# Substitutions in a minibinder against a Roadblock/LC7 protein

The target is a Roadblock/LC7 family protein from *Thermovibrio ammonificans*.

Target sequence: MVTPKQVEEILTQVVKDNGLEGAVVADSEGLPIASYIVGDYDEDDIAAASAAILLISDSKLREAGKGSIKQASIEGQDGYMVVAPLGEEFVLTVIAPKNSKLGIVLAAVRSINRKLNL

Starting binder sequence: SDEEEYFERAAAVLERLMERVREGLEEAIEDGDDRKREFRAGLLEMLSLMKEEVEEDLERVRRAQ

The predicted pose of the binder on its target:
């Protein structure tokens, strides 16, 4: 069983190794269980917004006959935010700075998923 | 049904999430943090509209059964 401290250690390593600005793991209802954040971001706001993004995106994908959501990759003018389910009970959010390579960000998301094995 | 269970779960998630966001909004008001207040208020309004849509979908599914 993975503990919140073990989750935080994994998030910390991946965020640092990939030049990210943060990662948050929350339960399915948007309650943060662990995070590592480099910038001035609020983990509760990230978790709540991410839960809303996944819920509406999943609903619309299912309505369109595209199945359950795998991830939401959101590109802004100055970076990325990637939100993805972790297993059946959790949500992962990753924040990346301007000029990040999306492939590296997505690989980081997959790495967290593998290491947590939720 | 599977569709009914989906919307029931979605409504429950939205209710719990709105409760937490509402608590965060009250906190931002007490702290005088205008940026967080504006964000949390907007998020709460969005969640409320999403919940209304989910509840309408749930009613539709239940009537069709």
């Amino acid at each position: 069983m993975v503990t919140p401290k073990q989750v935080e250690e994994i998030l910390t390593q991946v965020v640092k190794d990939n030049g990210l600005e943060g990662a948050v793991v929350a339960d399915s209802e948007g309650l943060p269980i662990a995070s590592y954040i480099v910038g001035d971001y609020d983990e509760d706001d990230i978790a709540a917004a991410s839960a809303a993004i996944l819920l509406i995106s999943d609903s619309k994908l299912r309505e369109a006959g595209k199945g359950s959501i795998k991830q939401a990759s959101i590109e802004g003018q100055d970076g990325y935010m990637v939100v993805a389910p972790l297993g059946e009970e959790f949500v992962l959010t990753v924040i990346a700075p301007k000029n990040s390579k999306l492939g590296i960000v997505l690989a980081a998301v997959r790495s967290i998923n593998r290491k947590l094995n939720l | 049904s599977d569709e009914e269970e989906y919307f029931e779960r979605a409504a429950a998630v939205l209710e719990r999430l709105m409760e937490r966001v509402r608590e965060g909004l009250e906190e931002a008001i007490e702290d005088g943090d205008d940026r967080k207040r504006e964000f949390r208020a907007g998020l709460l309004e969005m969640l409320s509209l999403m919940k209304e849509e989910v509840e309408e979908d749930l009613e539709r599914v239940r009537r069709a059964q």

Nothing here has been assayed: every structure and every effect on binding is a model's prediction.

## Variant 1: Arg20→Lys/Asp31→Asn/Phe39→Tyr

Would these substitutions in the binder likely compromise its hold on the target?

Prediction: Yes, severely. The starting design remains the reference, the best so far and the basis for the next variant.

In the reference, binder Arg20 hydrogen-bonds to the backbone of target Glu29 and lies against target Leu31. Binder Phe39 rests on target Asp45, while binder Asp31 has no lasting partner. The variant cannot be placed reliably on the target. Lysine's shorter reach may matter, but the three substitutions cannot be judged separately.

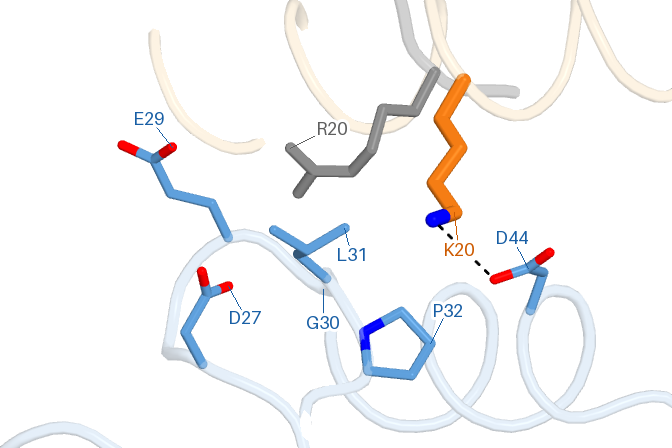
Arg20→Lys near target Glu29 and Leu31, with the old side chain gray, the new one orange and target residues blue. Throughout, dashed lines are the polar contacts of just the one model drawn; only those that persist from model to model count as bonds in the text.

## Variant 2: Arg9→Lys/Val13→Ile

Suppose this pair were present. Would the design become a poorer binder?

Prediction: No, a better one. It becomes the reference.

Binder position 9 makes no steady contact with either side chain. At position 13, valine touches target Glu29 and Leu55, whereas isoleucine touches target Ser28 and Glu29. The extra carbon may fit this target loop better, though its effect is not isolated.

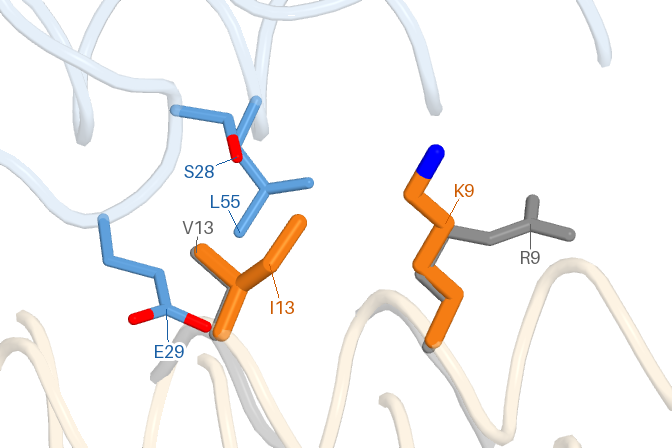
Val13→Ile/Arg9→Lys, with target Ser28, Glu29 and Leu55.

## Variant 3: Leu14→Gln/Leu17→Ile

Is this pair affinity-enhancing, affinity-reducing or affinity-neutral?

Prediction: Affinity-reducing, so the reference stands.

Binder Ile17 keeps leucine's contact with target Ala48 and adds target Glu29 and Ala51. Binder Gln14 still meets target Leu55, but sets a polar amide against a hydrophobic side chain, a plausible source of the loss. Binder Met50 also parts from that leucine.

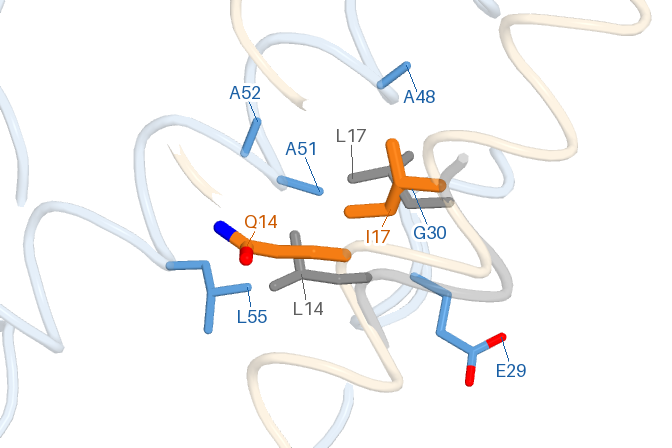
Leu17→Ile/Leu14→Gln, with target Glu29, Ala48, Ala51 and Leu55.

## Variant 4: Leu43→Val/Met50→Arg/Glu53→Thr

In which direction do these substitutions push binding?

Prediction: Sharply downward. None is kept.

In the reference, binder Leu43 and Met50 cover target Ala48, Leu55 and Ile56, and binder Glu53 forms a salt bridge with target Lys60. The variant yields no dependable complex. It brings a charge to a hydrophobic patch, removes an acid and shortens a packing side chain, any of which could hurt.

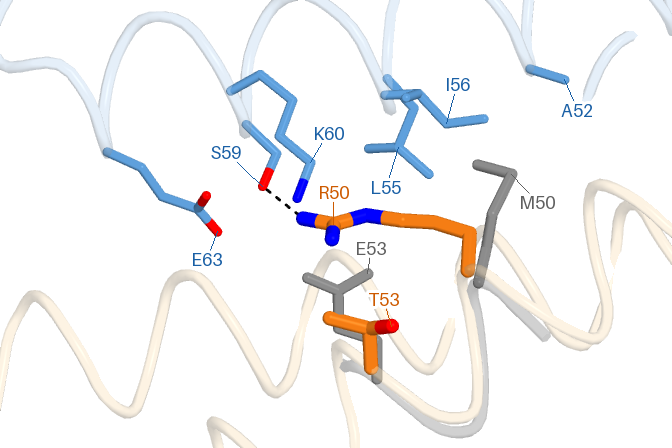
Met50→Arg/Glu53→Thr, with target Leu55, Ile56 and Lys60.

## Variant 5: Lys36→Asp/Leu47→Ile

Would this pair likely loosen the binder's hold?

Prediction: Yes, greatly. The reference is unchanged.

Binder Lys36 normally pairs with target Asp42, while binder Leu47 only grazes target Ala52. The variant's position on the target is uncertain. Charge reversal is the likelier cause, since aspartate would turn an attraction into repulsion.

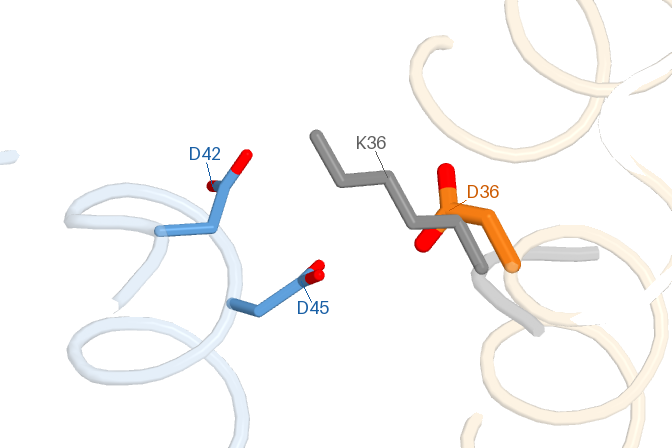
Lys36→Asp near target Asp42 and Asp45, with the variant overlaid on the reference's pose.

## Variant 6: Phe39→Arg/Glu53→Ser

Suppose the design carried these two substitutions. Would it bind more poorly?

Prediction: Yes, far more poorly. Both are dropped.

Binder Arg39 replaces ring packing on target Asp45 with a salt bridge. Binder Ser53 loses the bridge to target Lys60, although binder Asp57 picks one up, and binder Met50 leaves target Leu55. The new salt bridges apparently do not repay what is lost.

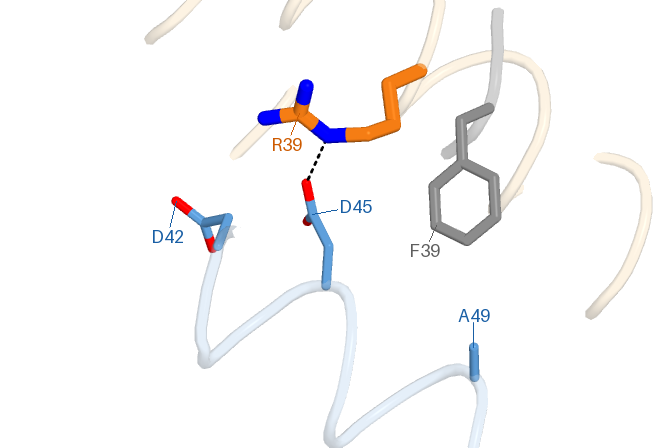
Phe39→Arg, with target Asp42, Asp45 and Ala49.

## Variant 7: Ala10→Ser/Ile13→Thr/Phe39→Leu

Does this set enhance affinity, reduce it or leave it alone?

Prediction: It reduces affinity, and the reference stays.

Binder Ser10, like alanine, only brushes target Leu55. Binder Thr13 trades target Ser28 for Leu55, and binder Leu39 still rests on target Asp45. These modest shifts do not clearly explain the decline.

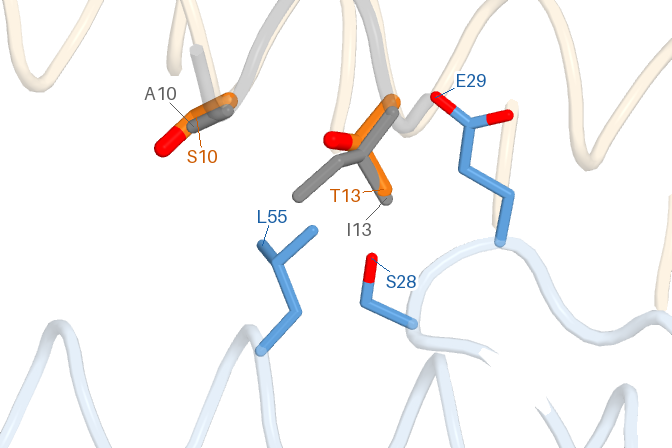
Ile13→Thr/Ala10→Ser, with target Ser28, Glu29 and Leu55.

## Variant 8: Leu14→Ile/Arg16→Lys/Leu17→Phe/Arg40→Asp

Which way does this combination move binding?

Prediction: Steeply downward. It is discarded.

In the reference, binder Arg40 bridges target Asp42 and Asp45, both of which would repel an aspartate. Phenylalanine may also crowd target Ala48, where binder Leu17 sits. Binder Leu14 and Arg16 contact target Leu55 and Glu29 respectively, but with no trustworthy model of the new complex, their replacements cannot be assessed.

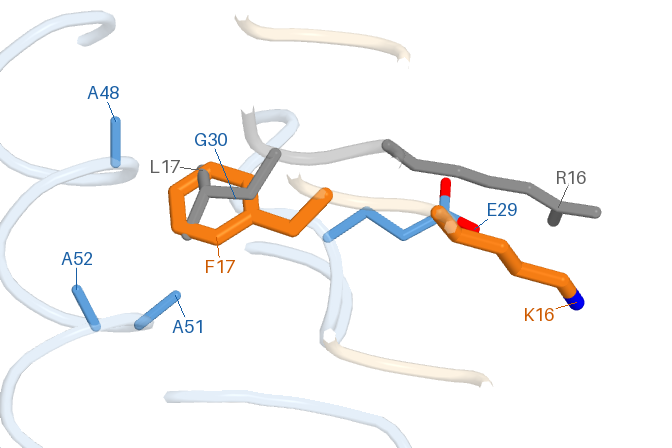
Leu17→Phe/Arg16→Lys, with target Glu29, Ala48, Ala51 and Ala52.

## Variant 9: Tyr6→Ser/Ile13→Met/Arg20→Lys/Phe39→Tyr

Are these substitutions likely to compromise the hold on the target?

Prediction: Yes, badly. The reference remains.

Binder Tyr6 hydrogen-bonds to target Asp58 and the backbone of target Ser59, and leans on target Arg62. Serine is probably too short to do the same. The other substitutions alter side chains facing the target's Glu29 loop and Asp45, and no clear binding arrangement emerges to single out a cause.

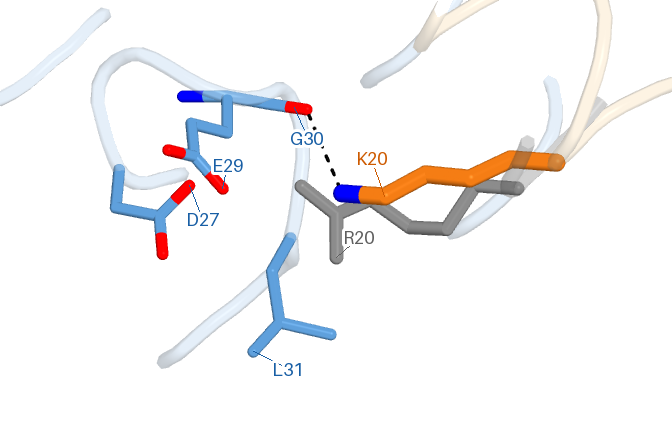
Arg20→Lys, with target Asp27, Glu29, Gly30 and Leu31.

## Variant 10: Ile13→His/Leu17→Met/Arg20→Lys/Lys36→Tyr

Suppose all four were present. Would this be a poorer binder?

Prediction: Yes, a much poorer one. None carries forward.

The variant finds no convincing placement. Tyrosine cannot reproduce binder Lys36's salt bridge to target Asp42. The contacts of binder Ile13 and Arg20 with the target's Glu29 loop, and of binder Leu17 with target Ala48, may be disturbed at the same time.

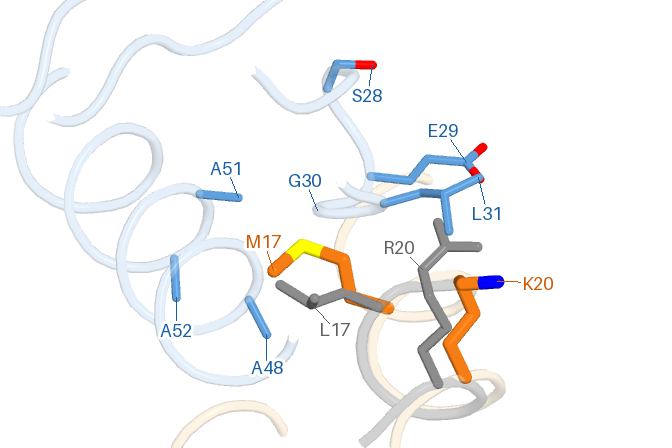
Leu17→Met/Arg20→Lys, with target Glu29, Leu31 and Ala48.

## Variant 11: Tyr6→His/Arg20→Asn/Leu43→Phe

Which category fits: affinity-enhancing, affinity-reducing or affinity-neutral?

Prediction: Strongly affinity-reducing. The reference stands.

Binder His6 stays against target Arg62 but lacks tyrosine's hydrogen bonds. Binder Asn20 keeps the backbone hydrogen bond to target Glu29 but loses the salt bridge that arginine makes there in the reference. Binder Phe43 spreads from target Ala48 onto Ala49 and Ala52, which seemingly cannot offset the lost polar contacts.

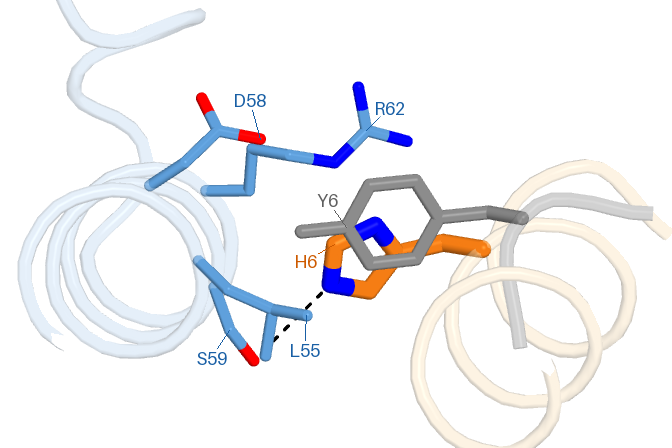
Tyr6→His, with target Asp58, Ser59 and Arg62.

## Variant 12: Phe7→Tyr/Arg16→Lys/Leu17→Ile/Gly24→Leu

In which direction does this set push binding?

Prediction: Upward. All four substitutions enter the reference.

Binder Leu24 reaches target Asp44, where glycine offers no side chain, and binder Tyr7 newly skims target Ser59 and Glu63. Binder Ile17 shifts from target Ala48 to Glu29 and Ala51. Binder Lys16 touches target Glu29 without arginine's salt bridge, while binder Arg20 exchanges its hydrogen bond to that residue for a salt bridge with target Asp44. Fuller engagement of Asp44 may contribute, but no substitution can claim the gain alone.

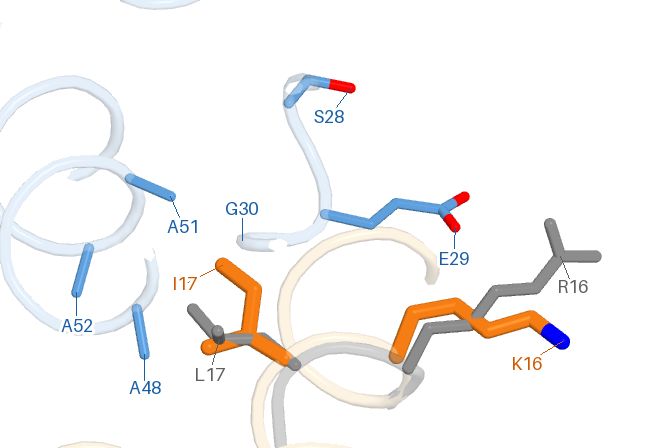
Leu17→Ile/Arg16→Lys, with target Glu29, Ala48 and Ala51.

## Variant 13: Ile13→Thr/Glu53→Asp

Would this pair likely weaken the binder's hold?

Prediction: Unlikely; the hold would probably tighten. This is the new reference.

Binder Thr13 sits on target Leu55 as isoleucine does. Binder Asp53 retains both the bridge to target Lys60 and the like-charged neighbor, target Glu63. Binder Leu43 loses target Ala48, so the contacts offer no evident reason for the gain. Threonine also appears in the poorer variant 7, a reminder that a group's result need not apply to each member.

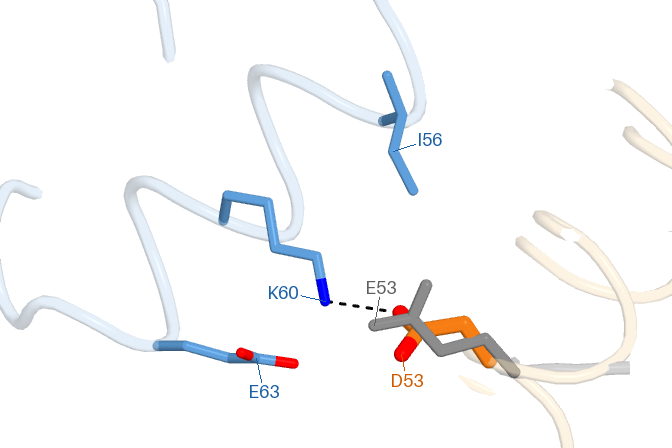
Glu53→Asp, with target Ile56, Lys60 and Glu63.

## Variant 14: Glu3→Gln/Lys16→Tyr/Arg20→Ser/Val21→Trp

Suppose these were introduced together. Would binding be poorer?

Prediction: Yes, by a wide margin. They are set aside.

Serine cannot maintain binder Arg20's salt bridge to target Asp44, and tryptophan may be too bulky where binder Val21 just reaches target Ala48. Binder Lys16's packing on target Glu29 and binder Glu3's faint touch on target Arg62 are also at stake. The modelled complex is too uncertain to show what survives.

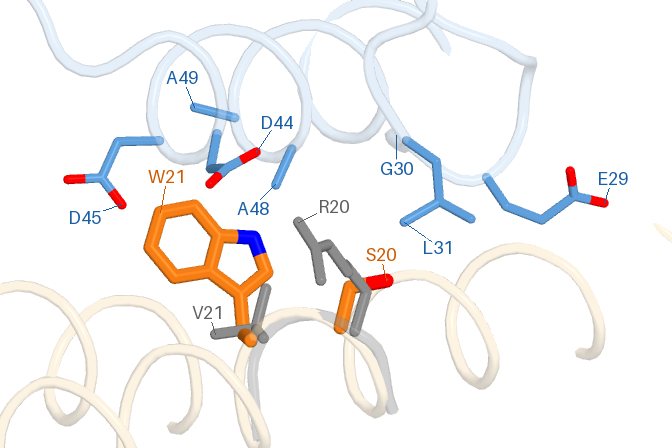
Arg20→Ser/Val21→Trp, with target Glu29, Asp44 and Ala48.

## Variant 15: Glu26→Ala/Phe39→Tyr/Leu47→Val

Is this trio affinity-enhancing, affinity-reducing or affinity-neutral?

Prediction: Affinity-enhancing. It becomes the reference.

Direct contacts hardly change: binder position 26 has no steady partner, position 39 rests on target Asp45, and position 47 grazes target Ala52. Elsewhere, binder Ile17 gains target Ala52, binder Asp57 bridges target Lys60, and binder Lys36 keeps only its salt bridge to target Asp42. The benefit may therefore be indirect. Tyr39 is tolerated here, which points suspicion in variants 1 and 9 toward their shared Arg20→Lys.

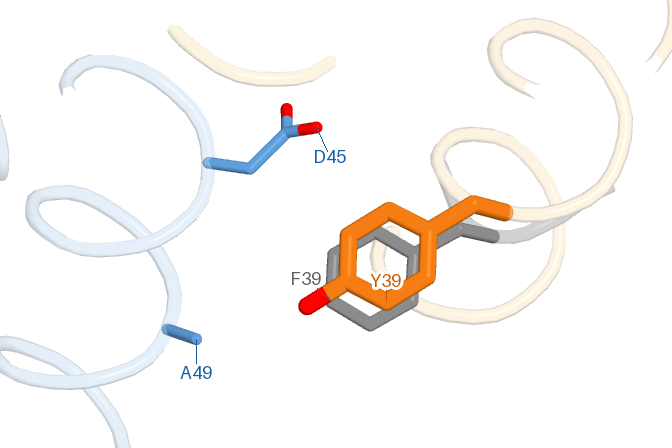
Phe39→Tyr, with target Asp45 and Ala49.

## Variant 16: Ala10→Leu/Lys36→Arg

Which way does this pair shift binding?

Prediction: Downward, so neither is kept.

Binder Leu10 meets target Leu55 more fully than alanine does, and binder Arg36 preserves the bridge to target Asp42. These contacts leave the decline unexplained; added packing does not guarantee improvement.

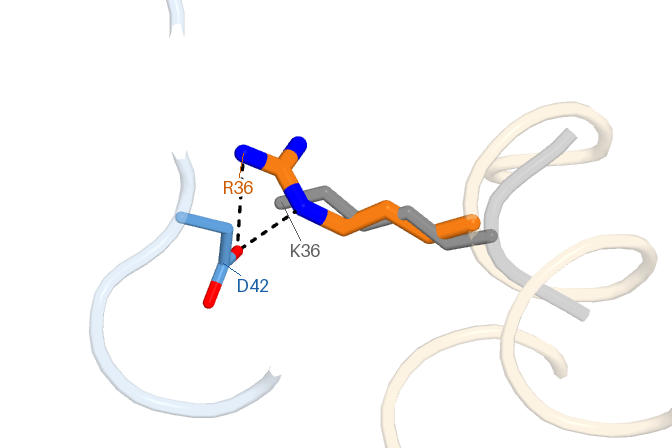
Lys36→Arg, with target Asp42.

## Variant 17: Tyr7→Leu/Leu14→Met

Would these two substitutions likely compromise the hold?

Prediction: Unlikely; it probably stays about the same. The reference is retained.

Binder Leu7 keeps a light touch on target Ser59 and loses the one on target Glu63. Binder Met14 holds target Leu55 and adds target Ala52. Unlike glutamine in variant 3, methionine keeps this position hydrophobic, which may be why it is tolerated.

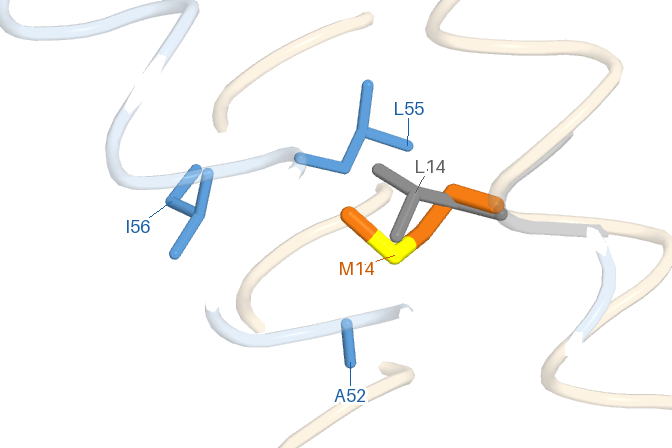
Leu14→Met, with target Ala52, Leu55 and Ile56.

## Variant 18: Leu24→Tyr/Arg40→Tyr

Suppose both tyrosines were present. Would the design become a poorer binder?

Prediction: Yes, a far poorer one. The reference stays.

Binder Tyr24 still contacts target Asp44. Binder Tyr40 lies against target Asp45 but forfeits the salt bridges to it and to target Asp42. Binder Arg20 also leaves target Asp44 for the target's Glu29 loop. Lost charge pairing across this acidic patch is the likely cost.

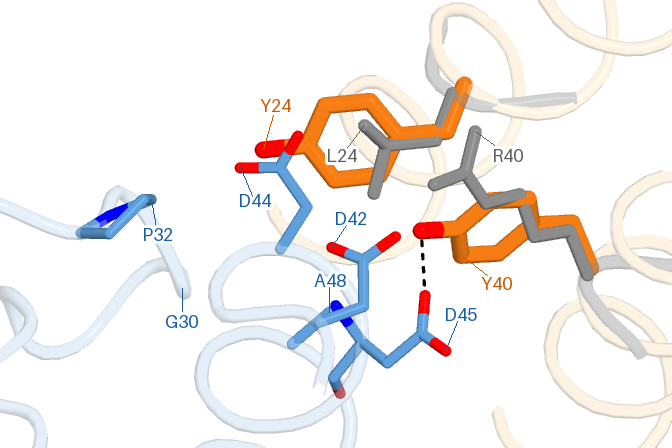
Arg40→Tyr/Leu24→Tyr, with target Asp42, Asp44 and Asp45.

## What this target wants from a binder

The best design is variant 15, which accumulates the substitutions of variants 2, 12, 13 and 15 and is predicted to bind far better than the start.

Final binder sequence: SDEEEYYEKAAATLEKIMERVRELLAEAIEDGDDRKREYRAGLLEMVSLMKEDVEEDLERVRRAQ

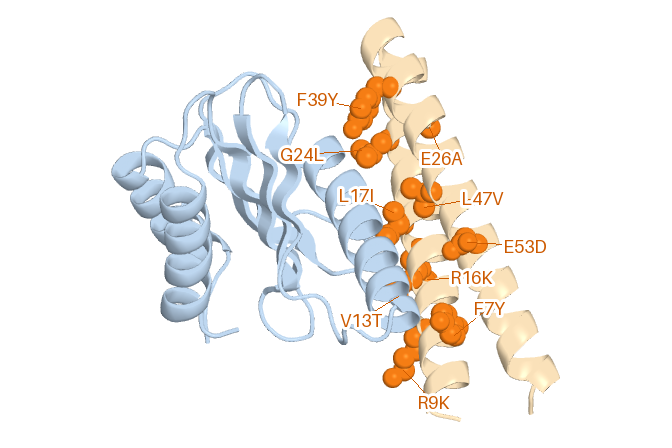
The final complex, with the target pale blue, the binder pale orange and side chains that differ from the start as orange spheres.

The predictions favor positive charge facing the target's Asp42, Asp44 and Asp45, supplied by binder Arg20, Lys36 and Arg40, with binder Leu24 and an aromatic ring at 39 packing alongside. Target Lys60 is best met by acids, here binder Asp53 and Asp57.

Between these charged sites, the target's helical alanines, Leu55 and Ile56 favor hydrophobic side chains at binder positions 14, 17, 43 and 50, with a β-branched residue at 13. At the edges, binder Tyr6 hydrogen-bonds to target Asp58 and Ser59, and binder Lys16 lies against target Glu29.

The predictions argue against replacing binder Arg20 or Tyr6, removing the positive charge at 36 or 40, losing the acid at 53, or putting polar side chains at 14 or 50. Every variant combines substitutions, so these preferences are inferences from the overall pattern.